# Fitting a helical minibinder to an Aspergillus ABM domain

The target is an ABM domain-containing protein from Aspergillus: MSENLQFFTDLDPENPFTKQVQQTRGPVTLVNTFIVPQGKMDEFLRVWKDDAAFMKAQPGFLSAQLYRGVESNVIINVANWETSANLANAVLSSYFQENLKRYPEGLKICPQLLEKMAIPNLCTA

The starting design is a 64-residue minibinder: SDDEQFLRSLKFFADFLIERAKRLADTPNPEEREEIMEQMLSIIEFMIDLIPKFRERKRRRRRR

Here is the predicted structure of the unmutated complex.
Amino acid sequence: MSENLQFFTDLDPENPFTKQVQQTRGPVTLVNTFIVPQGKMDEFLRVWKDDAAFMKAQPGFLSAQLYRGVESNVIINVANWETSANLANAVLSSYFQENLKRYPEGLKICPQLLEKMAIPNLCTA
Amino acid sequence: SDDEQFLRSLKFFADFLIERAKRLADTPNPEEREEIMEQMLSIIEFMIDLIPKFRERKRRRRRR
């Protein structure tokens, strides 16, 4: 019974993550940005390790890389999934939803779902 | 403000619930329907605690 409150928001409110993840897409990349409250990094990482272990075992999981902002309490997770439906099932699971409650009080969470773009001679998809 | 952030969070989960309900309406397979309903329950269970947690957070911050 966690008493912690986390805050969720969208970088683009007109195209929220909750709508994006319902679209039939694949492969997709989740870029999930966290603003970790001062002094809460160790607590955040303990929970994230459990999340990552769960996600690694889910259908369609491909990879994840965690980044910390230089001299910052910003954390960005970049995760690749075979399909948007795979990601949706993982984040909507009872395990993941219960684990969200364990994150530090006041954590800000901003997910964004992405697809690779092909730009000739610059970017491959 | 904390109020604005809370309302965005509440909207975030309400949107999930709405989209799952739409998917349920379009899904005839019994096993898939059961899965969607379990997902909707998980969202609802998370949302039930949001208002109490926000009220408690506001009480704590007023002491500063």

The site takes in the target's N-terminal stretch, including L5, F7 and F8, a helix carrying F17, T18, V21 and Q22, and a largely helical run from N89 to K101. Target E105, K108 and P111 lie nearby. The binder meets this surface with two helices.

All structures and outcomes here are computed, and none has been measured. Each candidate makes a few swaps in the best binder so far, called the reference.

## Around target F7 and L92

Problem: Binder Q5 rests against target F7, binder Q39 hydrogen-bonds to target N89 and touches L92, and binder D49 grazes target K101. Does Q5V/Q39F/D49E compromise predicted binding?

Solution: Yes, severely. The candidate cannot be placed reliably on the target, so there are no new contacts to read. Phenylalanine cannot make the hydrogen bond that Q39 did, which may be part of the cost.

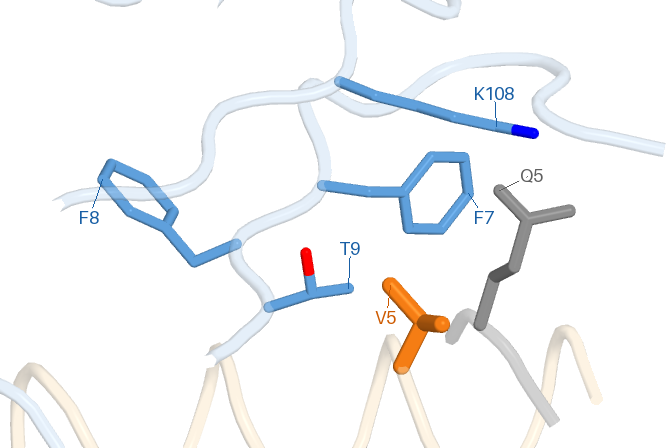
Q5V beside target F7, F8, T9 and K108, with the old side chain in gray, the new one in orange and target residues in blue. Throughout, dashed lines are the polar contacts of just the one model drawn; the description keeps to bonds found in a majority of the models.

Problem: Binder Q5, E19 and I43 lie against target F7, Q22 and L92, respectively. Does Q5E/E19G/I43L do anything to binding at all?

Solution: Yes, it is predicted to strengthen it, and this candidate becomes the reference. Binder E5 stays on target F7 and adds a salt bridge to K108. Binder L43 keeps target L92, while G19 all but lets go of target Q22. Binder F16 trades target F17 for Q22 and V91, and binder R20 adds a backbone hydrogen bond with Q22. The charge pair and the room left by glycine are both plausible contributors.

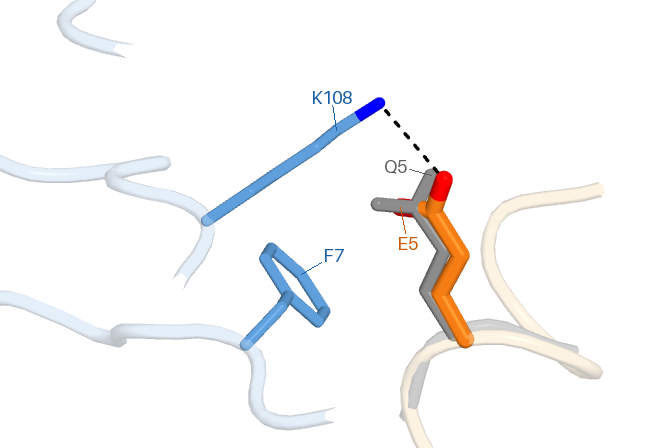
Q5E with target F7 and K108.

## The aromatic residues and the second helix

Problem: Binder F12 sits among target F8, F17, T18 and P111. Binder K53 lies along target E3 to L5, hydrogen-bonding to the N4 backbone, and binder F54 touches L5. Would F12Y/K53H/F54I outcompete the reference?

Solution: No, it is predicted to lose by a wide margin. Y12 keeps only target F8 and T18, and neither H53 nor I54 holds a lasting contact. The added hydroxyl may fit poorly in a greasy pocket, though releasing the target's N-terminus could matter as much.

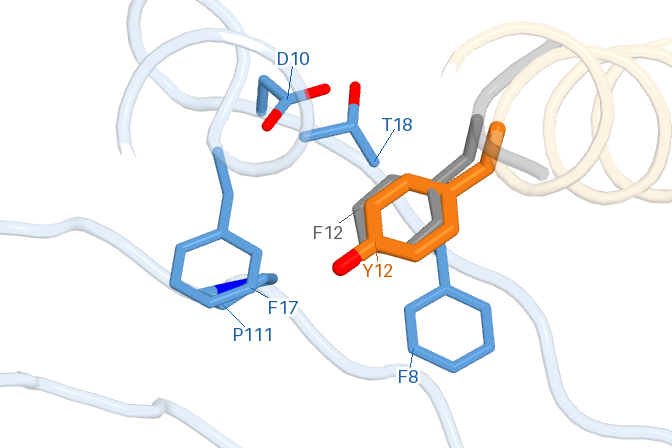
F12Y among target F8, D10, F17, T18 and P111.

Problem: On the second helix, S42 touches target Q97, F46 leans on target L100 and K101, and R60 pairs with target E105. Is S42Q/F46E/R60N likely to hurt the interaction?

Solution: Yes, the predicted damage is large. Q42 finds a hydrogen bond to the backbone of target S94, but N60 disengages. E46 forms a salt bridge with target K101 while sitting close to the like-charged E98. That is probably a poor exchange for hydrophobic packing and the R60 salt bridge.

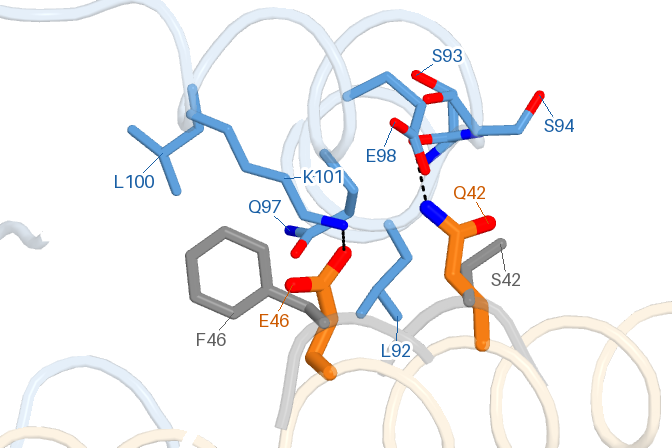
S42Q and F46E near target S94, Q97, E98, L100 and K101.

Problem: Binder F16, on the first helix, nestles among target T18, V21, Q22, V91 and L92, and binder S42 meets target Q97. Briefly: F16Q/S42T and binding?

Solution: Predicted binding is greatly impaired, and no dependable bound arrangement emerges. Replacing a well-surrounded ring with a polar amide is the likelier cause, but S42T is not tested alone.

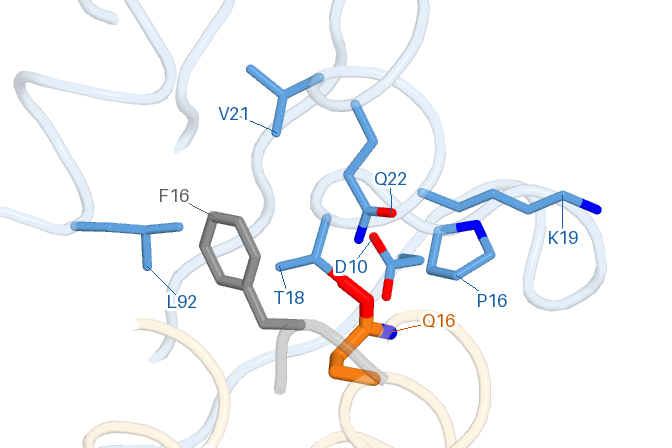
F16Q with target T18, V21, Q22 and L92.

Problem: Binder K53 and F54 hold the target's N-terminal stretch, while binder R57 touches target F7 and forms a salt bridge with E105. Does K53R/F54Q/R57A compromise binding relative to the reference?

Solution: Yes, the prediction is weaker. R53 keeps the hydrogen bond to target N4 and adds one to Q6, and Q54 still reaches target L5. A57 only skims the surface, so the lost salt bridge and F7 contact may outweigh what R53 gains.

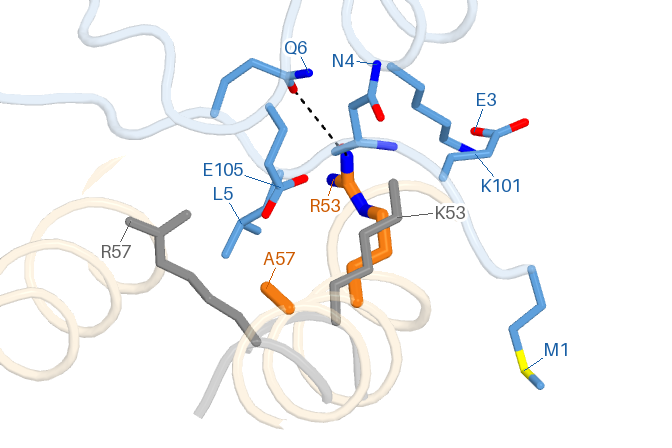
K53R and R57A near target E3, N4, L5, Q6 and E105.

## The face of the first helix and its neighbors

Problem: Binder F16 spans the target's V21 and L92 patches, and binder K53 bonds to the backbone of target N4. Does F16Y/K53F do anything to binding?

Solution: Yes, it sharply weakens predicted binding, leaving the binder's position uncertain. The space around F16 may not accept even an extra hydroxyl, and phenylalanine at 53 has no side-chain hydrogen-bond donor. Either could be responsible.

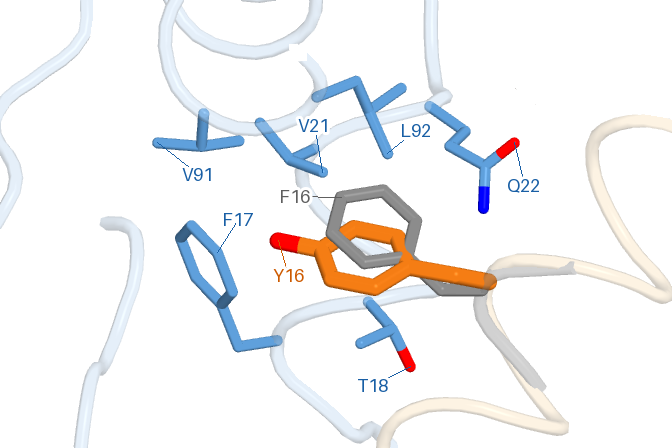
F16Y among target F17, T18, V21, Q22, V91 and L92.

Problem: Binder F16, R20 and Q39 all touch target L92, with R20 also hydrogen-bonding to target Q22 and Q39 to target N89. Would F16N/R20Q/Q39N outcompete the reference?

Solution: No, it is expected to lose heavily, and the modelled complex is too uncertain to inspect. All three side chains get shorter, which plausibly strips the cover from target L92 and pulls hydrogen-bonding groups out of reach.

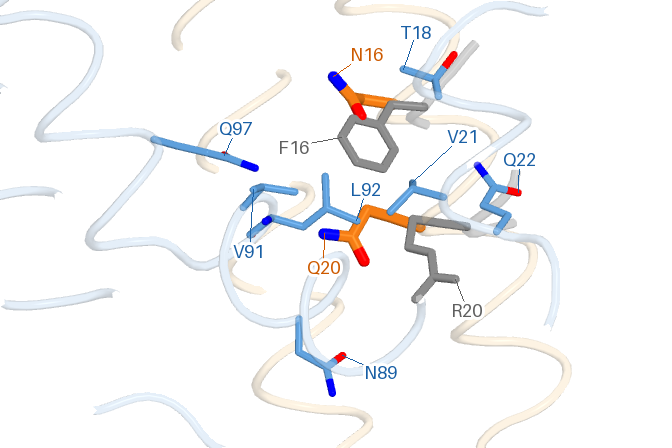
F16N and R20Q with target T18, V21, Q22, V91 and L92.

Problem: Binder E5 and R57 both touch target F7 and pair with target K108 and E105, respectively. Binder F12 occupies the pocket by target F17 and P111. Is E5V/F12S/R57Q likely to hurt the interaction?

Solution: Yes, it is predicted to hurt a great deal. V5 touches target F7 and T9, S12 retains only target T18, and Q57 meets target L5 and hydrogen-bonds to E105. The salt bridges from binder positions 5, 57 and 60 vanish. An emptied pocket and lost charge pairing probably share the blame.

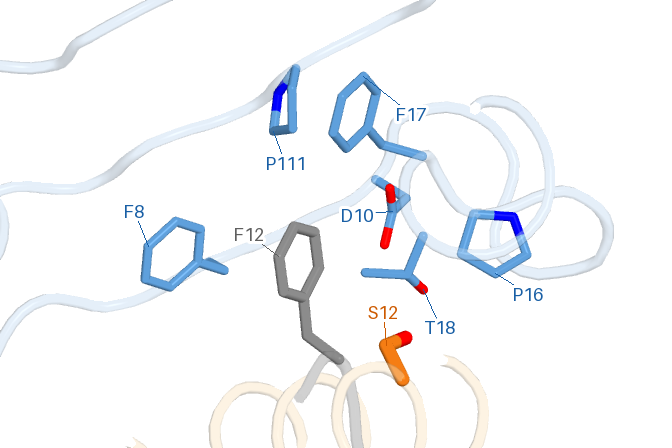
F12S beside target F8, F17, T18 and P111.

Problem: Binder F13 rests on target F8, binder S42 touches target Q97, and binder L50 brushes target L5. Briefly: F13A/S42P/L50M and binding?

Solution: Computed binding falls steeply, with no trustworthy placement on the target. Proline tends to break helices and may distort the second one, while alanine removes the ring that met target F8. These effects cannot be separated here.

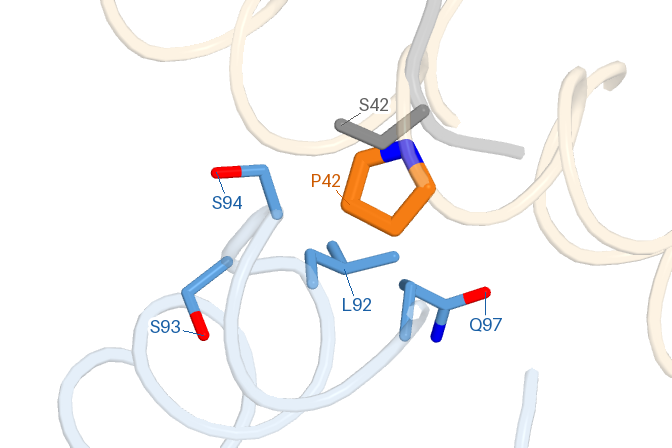
S42P, with the variant laid onto the earlier design's pose, near target L92, S93, S94 and Q97.

Problem: Binder R8 only grazes target F8 and T9. Binder F12 contacts target F8, F17, T18 and P111, and binder F46 covers target L100 and K101. Does R8Y/F12I/F46E compromise predicted binding?

Solution: Yes, badly. Y8 spreads along target F8 to D10 and hydrogen-bonds to D10, but I12 misses target F17 and P111, and E46 again lands between target K101 and E98. New contacts at the edge apparently cannot pay for removing these two phenylalanines.

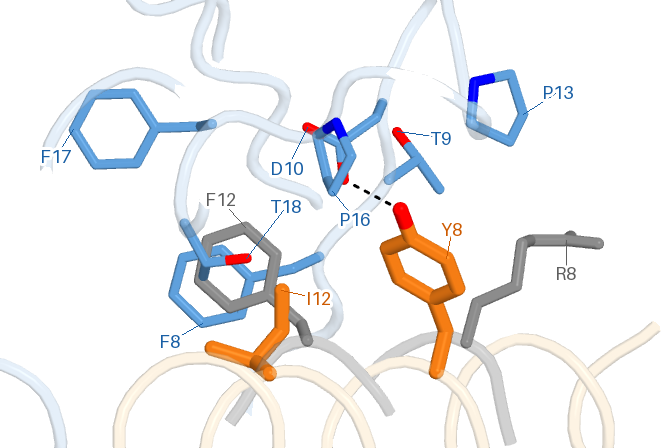
F12I and R8Y with target F8, T9, D10, F17 and T18.

## Target F8 and the surrounding rim

Problem: Binder S9, on the first helix, hydrogen-bonds to the backbone of target F8. Binder E35, on the second, has no stable partner on the target. Does S9T/E35Q do anything to binding at all?

Solution: Yes, predicted binding is stronger, and this candidate becomes the reference. T9 keeps the hydrogen bond and adds contact with target F7, while Q35 just brushes target N89. Binder E5 now also presses against target K108, and binder F6 against target L5. Threonine's extra methyl group is an attractive explanation, although removing the charge at 35 may also help.

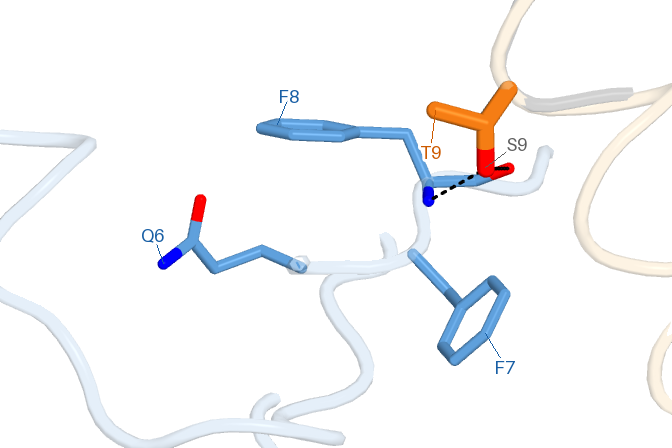
S9T alongside target Q6, F7 and F8.

Problem: Binder F12 reaches target F8, F17, T18 and P111, and binder K53 follows target E3 to L5. Would F12Y/K53F outcompete the new reference?

Solution: No, it is predicted to fall far behind. Y12 loses target F17, and F53 finds no lasting contact. This echoes the earlier F12Y candidate, but both also replace K53, so the case against tyrosine remains an inference.

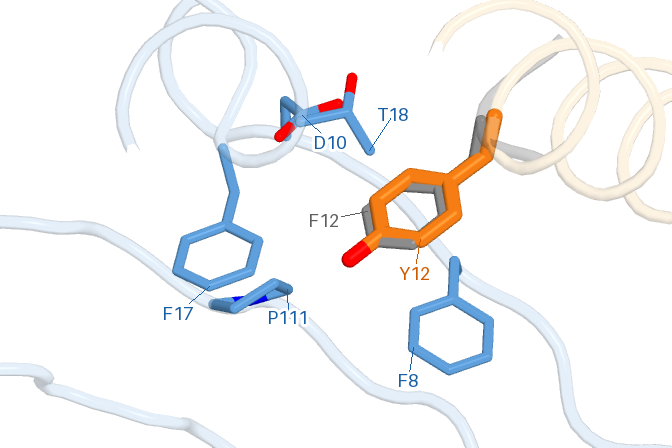
F12Y with target F8, D10, F17, T18 and P111.

Problem: Binder F46 lies on target L100 and K101, and binder D49 is barely within reach of K101. Is F46Y/D49Q likely to hurt the interaction?

Solution: No, the predicted interaction stays about the same, and the reference is kept. Y46 preserves the ring's contacts and adds a hydrogen bond to target Q6, while Q49 makes no consistent contact. Set beside the two F46E candidates, this suggests that the ring matters and a hydroxyl is tolerated.

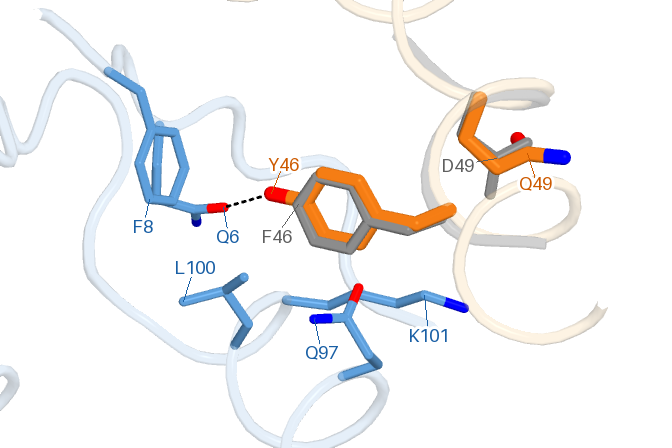
F46Y and D49Q near target Q6, L100 and K101.

Problem: Binder T9 touches target F7 and bonds to the F8 backbone. Binder R20 hydrogen-bonds to target Q22 and lies against L92. Briefly: T9S/R20Q and binding?

Solution: Predicted binding is impaired. S9 keeps its hydrogen bond but gives up target F7. Q20 stays on target L92 but releases Q22, as does binder F16. Both swaps remove contacts, so both may contribute.

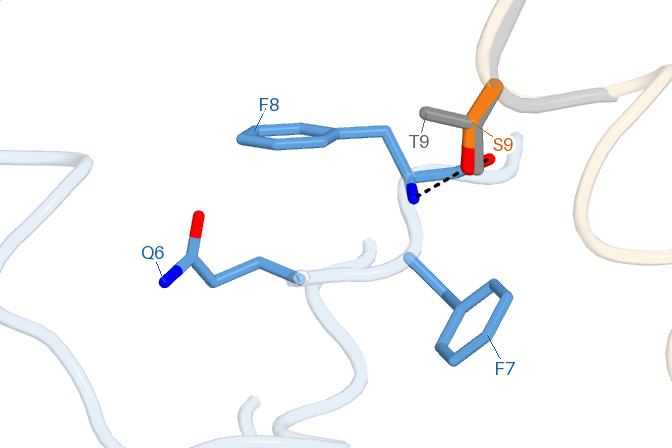
T9S alongside target Q6, F7 and F8.

Problem: Binder R20 engages target Q22 and L92, binder E45 sits near the like-charged target E98, and binder R60 pairs with target E105. Does R20F/E45M/R60Q compromise predicted binding?

Solution: Yes, by a large margin. F20 keeps target L92 and the backbone hydrogen bond with Q22 but loses the side-chain one. M45 and Q60 hold nothing steadily, and binder F16 and L43 slip off target V91 and L92. Any relief from charge repulsion seems too small to offset these losses.

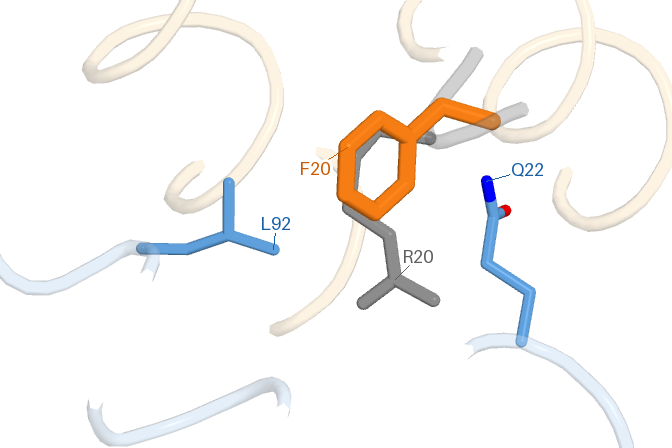
R20F with target Q22 and L92.

## The whole interface

The best design carries Q5E/S9T/E19G/E35Q/I43L and is predicted to bind far better than the start: SDDEEFLRTLKFFADFLIGRAKRLADTPNPEEREQIMEQMLSLIEFMIDLIPKFRERKRRRRRR

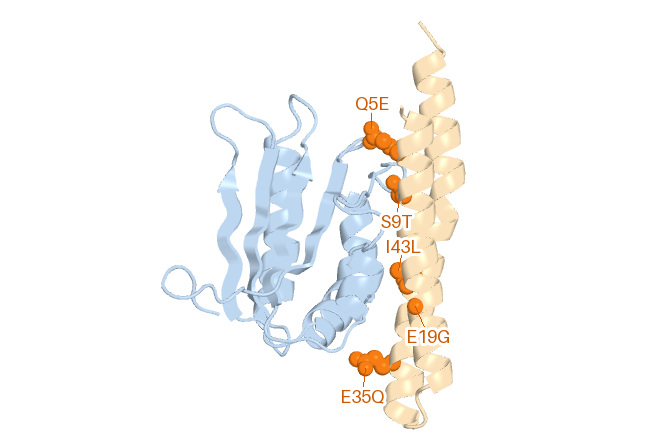
The final complex, with the target in pale blue, the binder in pale orange and side chains that differ from the start as orange spheres.

The final interface is modelled with confidence, though every swap came with others, so lessons about single positions are inferences. The predictions favor an aromatic core on the binder: F12 in the pocket of target F8, F17, T18 and P111, F13 against target F8, and F16 between target V21 and L92. Binder position 46 suits a ring, phenylalanine or tyrosine, over target L100 and K101, and position 43 an aliphatic side chain against target L92.

Around that core, they favor polar side chains with matching partners. Binder T9 combines packing with a hydrogen bond to the backbone of target F8, while binder R20, Q39 and K53 bond to target Q22, N89 and the N4 backbone. Binder E5 pairs with target K108, and binder R57 and R60 with target E105.

The predictions argue against replacing F12 or F16, even with tyrosine, putting an acid at 46 near target E98, placing proline in the second helix, or giving up the hydrogen bonds and salt bridges around the rim.